Biochemist: The target is a YybH family protein from Rhodobacterales, and the binder is a 93-residue minibinder. The structures and binding effects we discuss are all computed predictions; none has been measured.
Target sequence: MKLMTTLATAFLLSPLASFADGHQAELEAELLAFNDRFNAYAEAHDVDGIVSLYGEESLWIAPKTPPAPAPVLARQTFSFLVANEGSISHTVDHLTISDDGTQAVMIGDAIVLVEKAGLDFTGTYLFVLEKEGDTWEIVADMFNQHVEE
Starting binder, our first working design: MKLKYLTIAKEEMKELLEKFLEKYKDNEGVQFYLDNLWAMAENLDDDEDYILEPYFIEQLVKAILKLNPEDKEETLEALADIFASIYEAFKKN

Biochemist: Take three neighbouring changes in the binder: Glu53 to Tyr, Pro54 to Ile and Phe56 to Met. Glu53, in a loop, packs against the target's Leu73. Pro54 and Phe56, in helix 3, sit against the target's Thr65 and Phe80. What do these changes do to binding?

Structural biologist: They are predicted to impair it, by a large margin, so the working design stays as it was. The model finds no trustworthy placement for this design, so its new contacts can't be read. One possible factor is that methionine has no aromatic ring to offer the target's Phe80, but three changes came together and none can be singled out.

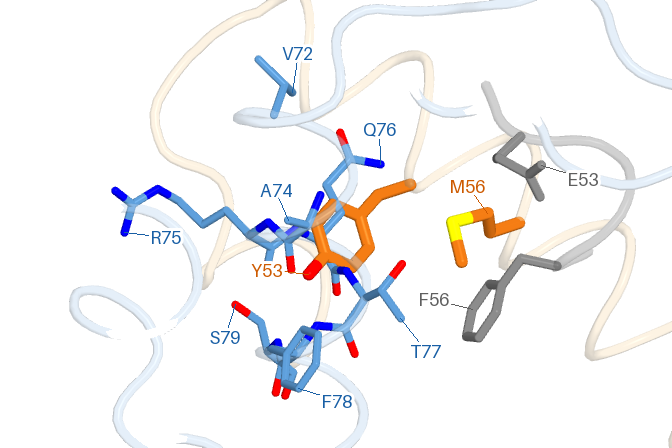
Close-up of Glu53 to Tyr and Phe56 to Met, with the variant laid onto the earlier design's pose: old side chains gray, new ones orange, and target residues, including Leu73's neighbours Val72 and Ala74 and also Gln76, blue. Each close-up shows one of several predicted models, with close polar atoms joined by dashes; the description keeps to bonds found in a majority of the models.

Biochemist: Next, Tyr50 to Thr in strand 2 and Glu58 to Asp in helix 3. Tyr50 lies on the target's Gln76, while Glu58 only comes near the target's Lys64. Up, down or flat?

Structural biologist: Down, and far down, in the prediction. The working design is kept. Again the binder has no reliable predicted position, so there are no new contacts to compare. My inference is that threonine is too small to replace the broad ring over the target's Gln76. Glu58 to Asp keeps the charge and looks the milder change, though this design doesn't separate the two.

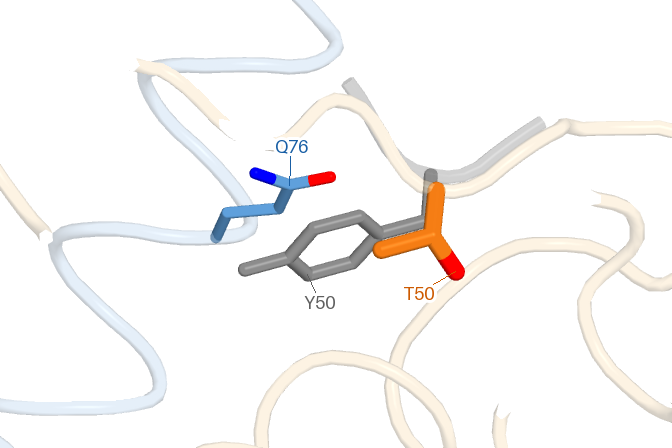
Close-up of Tyr50 to Thr beside the target's Gln76.

Biochemist: Now Glu48 to Arg and Leu67 to Pro. Glu48, in a loop, forms a salt bridge with the target's Arg75, and Leu67, in helix 3, packs on the target's Ala117. Does this make a better or a worse binder?

Structural biologist: A worse one, by prediction, and plainly so. We stay with the working design. The binder is now modelled in a different position, and neither new residue holds a steady contact with the target. Proline tends to disrupt helices, and arginine would face the target's Arg75 with like charge. Either could contribute.

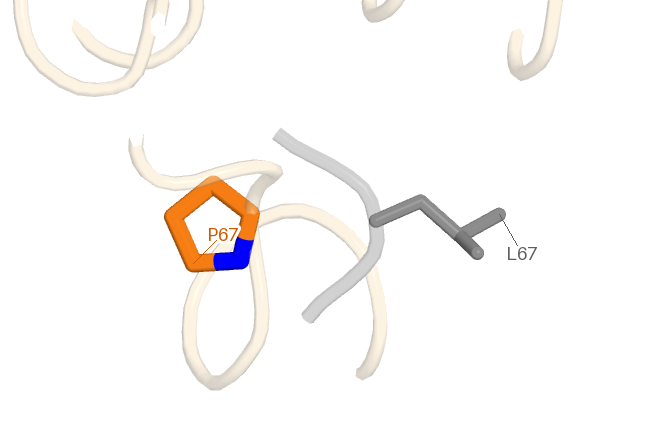
Close-up of Leu67 to Pro, with the old binder laid onto the new pose; no target residue is close enough to be drawn.

Biochemist: Consider Tyr5 to Leu and Asn36 to Leu. Tyr5 is in a loop, against the target's Ala68 and Pro69. Asn36, in helix 2, packs on the target's Phe80 and hydrogen-bonds to its Asn84. Is this design a stronger binder?

Structural biologist: No, it is predicted to be much weaker, and the working design stands. Leu5 still packs, now on the target's Pro66 and Ala68. Leu36 touches the target's Phe80 and Asn84 but can't hydrogen-bond through its side chain. That unmet polar partner is a plausible cost. New hydrogen bonds from the binder's Glu53 to the target's Trp60, and from Gln59 to its Gln145, don't rescue the design.

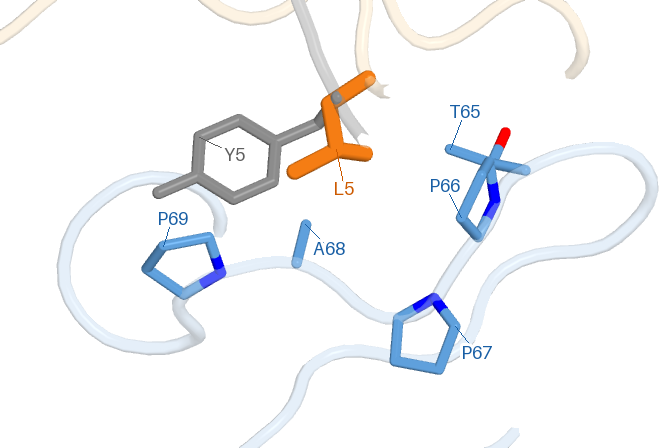
Close-up of Tyr5 to Leu near the target's Pro66, Ala68 and Pro69.

Biochemist: What would you anticipate from Leu44 to Val and Ile51 to Glu? Leu44, in a loop, packs on the target's Gln76. Ile51, in strand 2, packs on the target's Pro69, Val72 and Leu73, and its backbone hydrogen-bonds to Gln76.

Structural biologist: A decline, and the predicted one is large. The working design is unchanged. No dependable placement comes out, so the new contacts are unknown. The likelier problem is Glu51, which would put a negative charge among greasy target side chains. Leucine to valine is a gentler trim, but the two weren't tested apart.

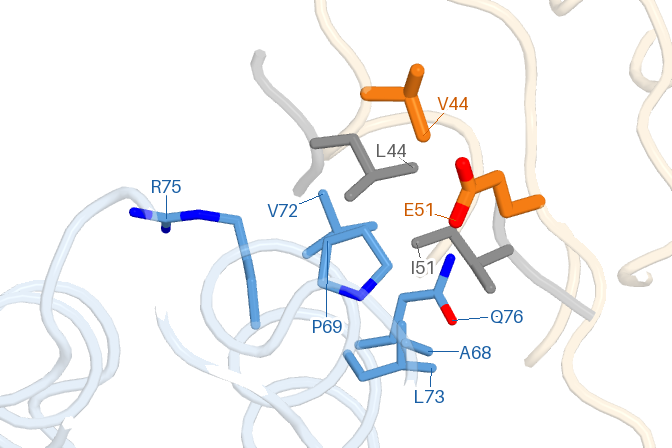
Close-up of Leu44 to Val and Ile51 to Glu, with the target's Pro69, Val72, Leu73 and Gln76 among the residues drawn.

Biochemist: Any binding penalty from Tyr50 to Asn with Pro54 to Ser? In the working design, Tyr50 covers the target's Gln76 and Pro54 packs on its Thr65.

Structural biologist: Yes, a heavy predicted penalty, so neither change is kept. The model can't place this binder with confidence either. Asparagine, like threonine before it, lacks the aromatic surface that tyrosine lays on the target's Gln76, which may be part of the reason. Serine also offers less nonpolar surface than proline, so the blame can't be assigned.

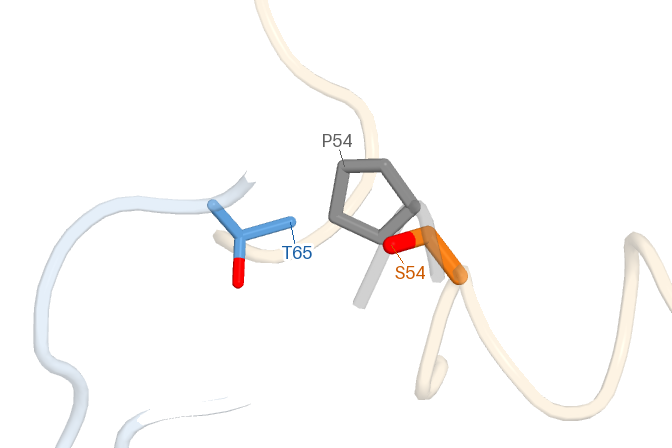
Close-up of Pro54 to Ser beside the target's Thr65.

Biochemist: What do Lys4 to Leu and Asp49 to Val do to binding? Lys4, in a loop, packs on the target's Pro66. Asp49, in strand 2, just grazes the target's Val72 and Gln76.

Structural biologist: They are predicted to impair it, plainly though not drastically. The working design remains. Leu4 still packs on the target's Pro66, and Val49 grazes the same two residues. The binder's Tyr5 swaps its packing on the target's Pro69 for contacts with Thr65 and a hydrogen bond to the backbone of Pro66. These contacts don't explain the loss.

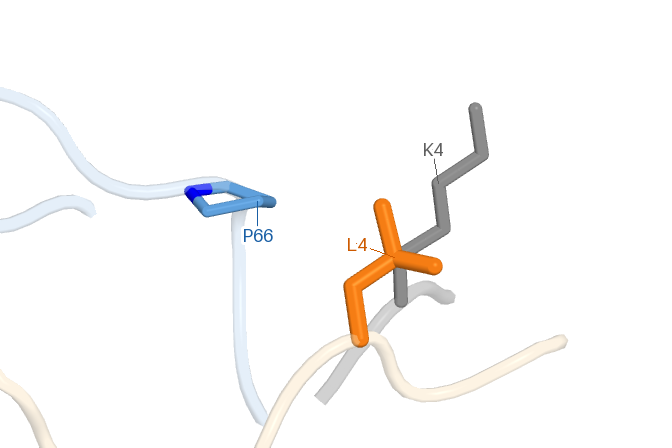
Close-up of Lys4 to Leu beside the target's Pro66.

Biochemist: Up, down or flat for Glu42 to Asp, Tyr50 to Phe and Glu53 to Tyr? Glu42, in helix 2, has no steady target contact. Tyr50 packs on the target's Gln76, and Glu53 on its Leu73.

Structural biologist: Down, the model says, by a clear margin, and the working design stays. Yet Phe50 keeps the target's Gln76, and Tyr53 gains a great deal: packing on the target's Trp60, Ala62, Thr65 and Ala68 as well as Leu73, plus hydrogen bonds to Thr65 and the backbone of Ala62. The contacts don't account for the decline. More contact is not automatically better predicted binding.

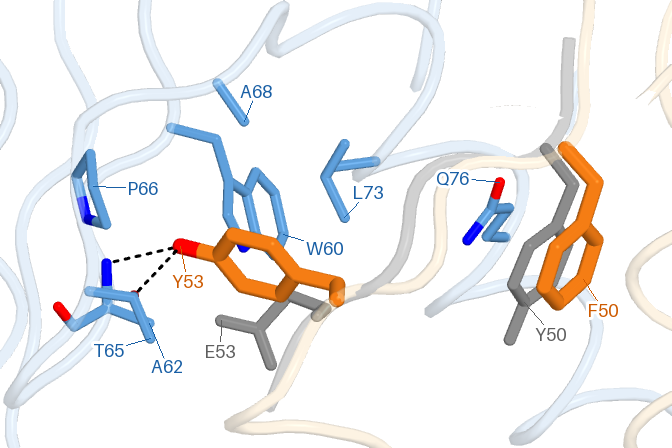
Close-up of Glu53 to Tyr and Tyr50 to Phe, with the target's Trp60, Thr65, Leu73 and Gln76 among the residues drawn.

Biochemist: Try Pro54 to Ile and Phe56 to Leu, both in helix 3, where the old residues pack on the target's Thr65 and Phe80 respectively. A better or a worse binder?

Structural biologist: Worse, in the prediction, by a plain margin. We keep the working design. Both new residues reach the same partners as the old ones. The difference may lie in the quality of the fit: leucine is smaller than phenylalanine and has no ring to set against the target's Phe80. Ile54 could matter too.

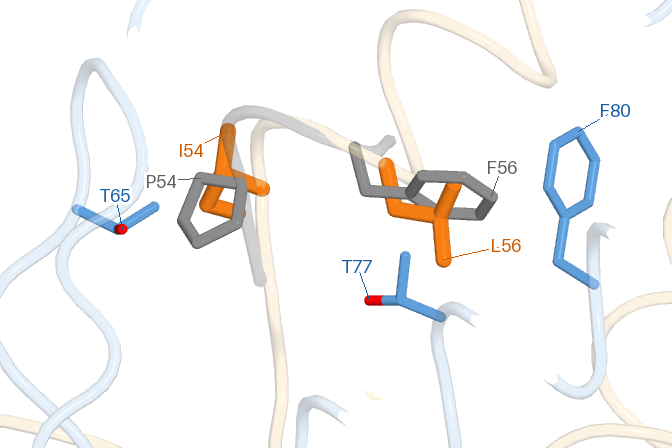
Close-up of Pro54 to Ile and Phe56 to Leu near the target's Thr65, Thr77 and Phe80.

Biochemist: Is the design with Asn36 to Ile and Glu48 to Tyr a stronger binder? Asn36 packs on the target's Phe80 and hydrogen-bonds to its Asn84; Glu48 has the salt bridge with its Arg75.

Structural biologist: No, it is predicted to be far weaker, and the working design carries on. Ile36 packs on the target's Phe80 and Asn84, while Tyr48 moves to Val72 and the salt bridge disappears. As with Leu36, a purely greasy side chain leaves the target's Asn84 without its hydrogen bond, a likely but unproven contributor.

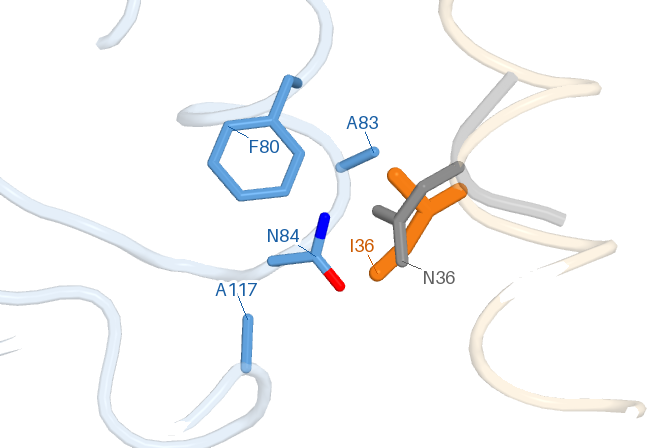
Close-up of Asn36 to Ile near the target's Phe80, Ala83, Asn84 and Ala117.

Biochemist: What outcome would you anticipate for Phe32 to Tyr and Tyr55 to Phe? Phe32, in helix 2, packs on the target's Lys116 and Ala117. Tyr55, in helix 3, packs on its Ala62, Pro63 and Phe143 and hydrogen-bonds to its Gln145.

Structural biologist: A plain decline, according to the model, so both changes are dropped. Tyr32 leaves its old partners to pack on and hydrogen-bond to the target's Asn84. Phe55 keeps Pro63 and Phe143 but loses Ala62 and, lacking a hydroxyl, the hydrogen bond to Gln145. The binder's Gln59 now bonds to that glutamine instead. Misplaced polarity at both positions is a reasonable inference.

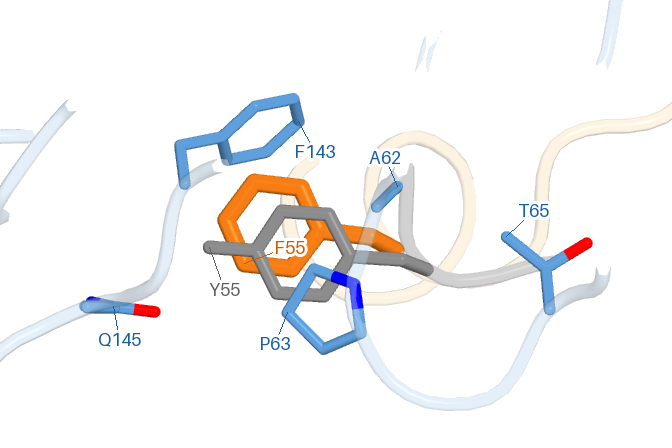
Close-up of Tyr55 to Phe near the target's Ala62, Pro63, Phe143 and Gln145.

Biochemist: Any penalty from Glu48 to Gly and Glu58 to Asp? The first gives up the salt bridge with the target's Arg75; the second alters a residue that only comes near its Lys64.

Structural biologist: None; it's a predicted bonus, and a plain one. This becomes the working design. Neither Gly48 nor Asp58 holds a steady target contact. Elsewhere, the binder's Glu53 hydrogen-bonds to the target's Thr65, Gln59 to its Gln145, and Ala63 packs on its Ala117. Those gains may outweigh the lost salt bridge, though the two changes can't be credited separately.

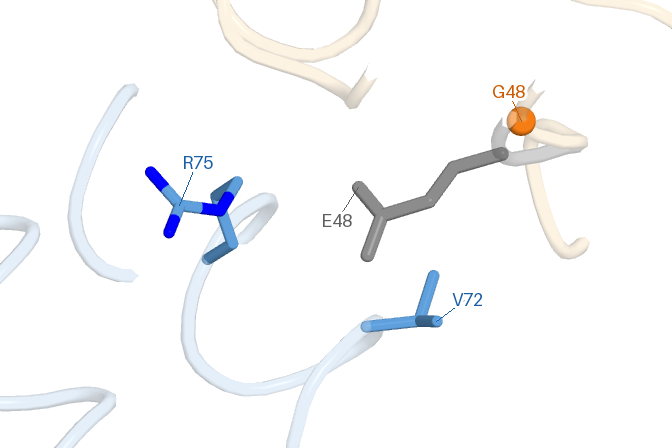
Close-up of Glu48 to Gly near the target's Val72 and Arg75.

Biochemist: On that new background, what do Asn36 to Trp and Ile51 to His do? Asn36 still packs on the target's Phe80 and bonds to its Asn84, and Ile51 still sits on its Pro69, Val72 and Leu73.

Structural biologist: They are predicted to impair binding severely, and the working design is retained. No credible placement emerges, so new contacts can't be described. Tryptophan is much bulkier than asparagine, and histidine is more polar than isoleucine in a greasy spot. Either mismatch could be responsible.

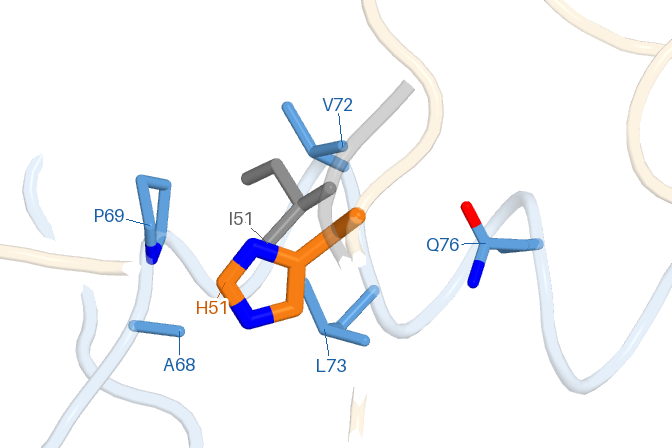
Close-up of Ile51 to His near the target's Pro69, Val72, Leu73 and Gln76.

Biochemist: Up, down or flat for Asn36 to Ser and Tyr50 to Phe? The old partners are the target's Phe80 and Asn84 for Asn36, and its Gln76 for Tyr50.

Structural biologist: Up, by prediction, and plainly. Both changes are carried forward. Ser36 still packs on the target's Phe80 and hydrogen-bonds to its Asn84, and Phe50 still lies on its Gln76. The binder's Leu3 adds packing on the target's Ala68 and Pro69, and Leu60 on its Phe80. Serine is small yet polar, and phenylalanine keeps the ring, which may be why both are tolerated here.

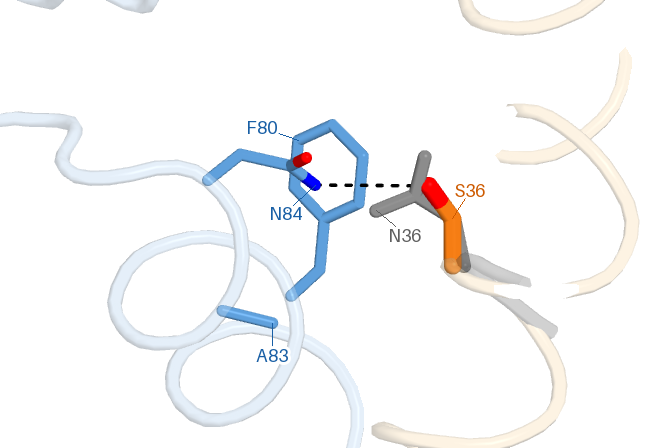
Close-up of Asn36 to Ser near the target's Phe80, Ala83 and Asn84.

Biochemist: Would Leu3 to Gly and Phe56 to His give a better or a worse binder? Leu3, in a loop, now packs on the target's Ala68 and Pro69, and Phe56 on its Phe80.

Structural biologist: A worse one, the model predicts, by a plain margin. The working design stays. Gly3 has no side chain to pack and holds no steady contact. His56 loses the target's Phe80 and merely skims Trp60, Leu73 and Thr77. Lost nonpolar packing at both positions is the likely reason.

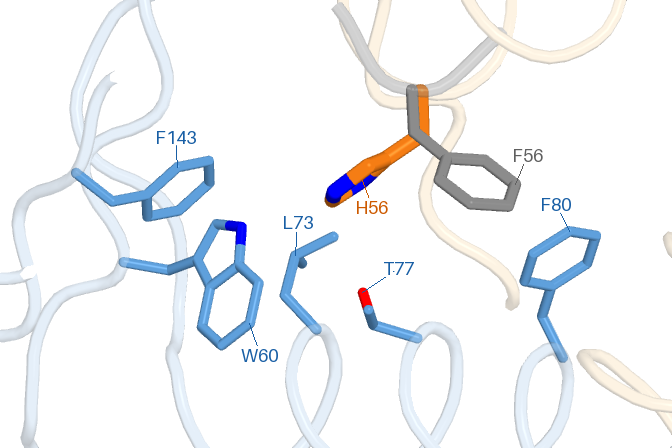
Close-up of Phe56 to His, with the target's Trp60, Leu73, Thr77 and Phe80 among the residues drawn.

Biochemist: Here are three changes in helix 3: Asp58 back to Glu, Gln59 to Glu and Ala63 to Ser. Asp58 has no steady contact, Gln59 hydrogen-bonds to the target's Gln145, and Ala63 packs on its Ala117. Is this a stronger binder?

Structural biologist: Yes, plainly stronger in the prediction, and it becomes the working design. Glu58 comes near the target's Lys64, and Glu59 stays only loosely near Gln145. Ser63 hydrogen-bonds through its side chain to the backbone of the target's Ala117. That new bond may help, but the three changes share the credit. The binder's Tyr5 regains the target's Pro69 while losing its hydrogen bonds to Thr65 and the Pro66 backbone.

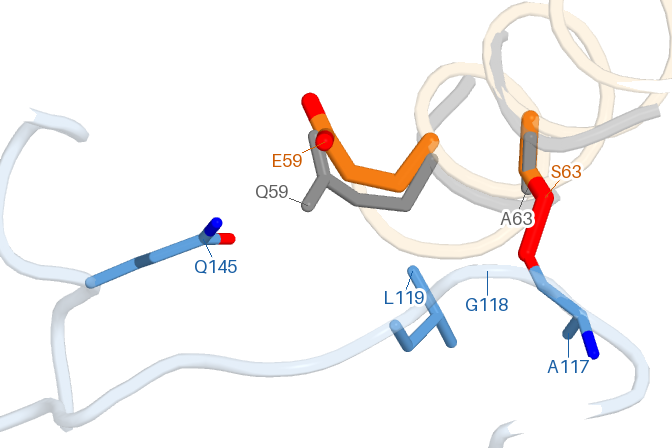
Close-up of Ala63 to Ser and Gln59 to Glu near the target's Ala117, Gly118, Leu119 and Gln145.

Biochemist: What would you anticipate from Tyr5 to Ile and Asp45 to Pro, both in loops? Tyr5 packs on the target's Ala68 and Pro69; Asp45 has no steady contact.

Structural biologist: Essentially no change, by prediction, so the working design is left alone. Ile5 keeps the target's Pro69 but not Ala68, Pro45 comes near its Arg75, and the binder's Lys66 gains a hydrogen bond to the backbone of Gly118. Isoleucine is still nonpolar, which may be enough against a proline, unless two opposing effects are cancelling.

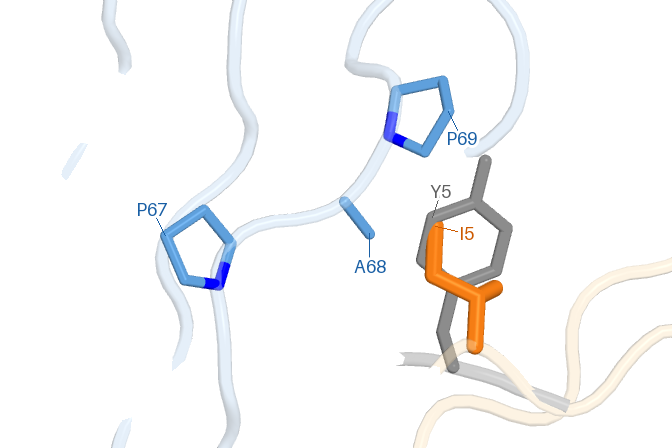
Close-up of Tyr5 to Ile near the target's Pro67, Ala68 and Pro69.

Biochemist: Any penalty from Phe32 to Ala, Phe56 to Tyr and Glu59 to Gln? Phe32 packs on the target's Asn84, Lys116 and Ala117, Phe56 on its Phe80, and Glu59 is only near its Gln145.

Structural biologist: Yes, a large predicted one, and the working design is kept. Ala32 loses steady contact altogether. Tyr56 still packs on the target's Phe80 and adds Thr77, while Gln59 stays loosely near Leu119 and Gln145. The lost bulk at position 32 is the most visible damage, though the trio was not split.

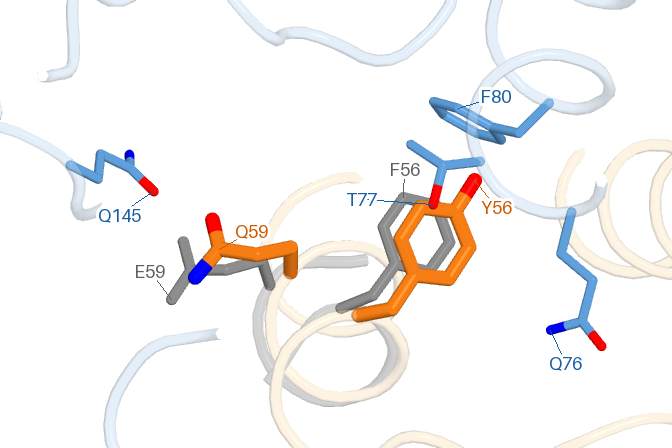
Close-up of Phe56 to Tyr and Glu59 to Gln near the target's Gln76, Thr77, Phe80 and Gln145.

Biochemist: So which design finishes best?

Structural biologist: The one that gained Glu58, Glu59 and Ser63, on top of Ser36, Gly48 and Phe50. Its predicted advantage over the starting binder is large.
Final binder: MKLKYLTIAKEEMKELLEKFLEKYKDNEGVQFYLDSLWAMAENLDDDGDFILEPYFIEELVKSILKLNPEDKEETLEALADIFASIYEAFKKN

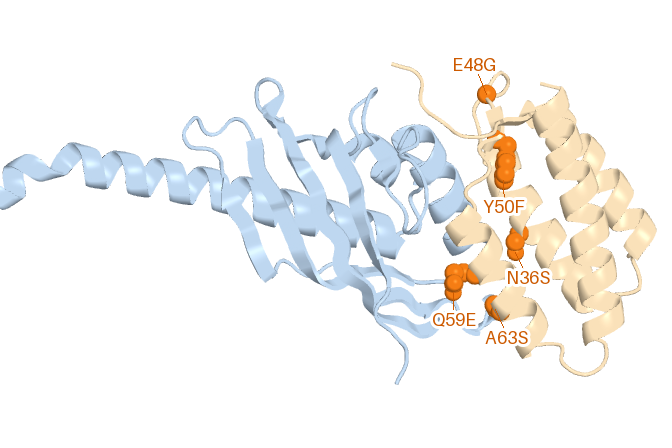
The whole final complex, with the target pale blue, the binder pale orange, and the side chains that differ from the start shown as orange spheres.

Biochemist: What, then, does this target want from a binder?

Structural biologist: The predictions favor a nonpolar core with polar groups placed sparingly. Around the target's Phe80, keep Phe56, Met40 and Leu60; every replacement of Phe56 sat in a losing design, always with company, while Met40 and Leu60 were never varied. At position 36, favor a small polar residue such as serine over leucine, isoleucine or tryptophan.

On strand 2, keep Ile51 against the target's Pro69, Val72 and Leu73, and avoid charge or polarity there. Keep an aromatic ring at position 50 over Gln76: phenylalanine appears in the best design, while threonine and asparagine appear only in poor ones.

Along the helices, Phe32 suits the target's Lys116 and Ala117, and Tyr55 suits the Pro63 and Phe143 patch with its hydroxyl near Gln145. Serine at 63 and leucine at 67 look sound, and proline at 67 is best avoided. Pro54 is worth keeping, though its replacements were never tested alone. In the loops, Leu3 earns its place, position 5 seems to accept isoleucine, and the salt bridge from Glu48 appears dispensable. Finally, don't judge a change by contact count alone: Tyr53 touched much more of the target, in a design predicted to bind worse.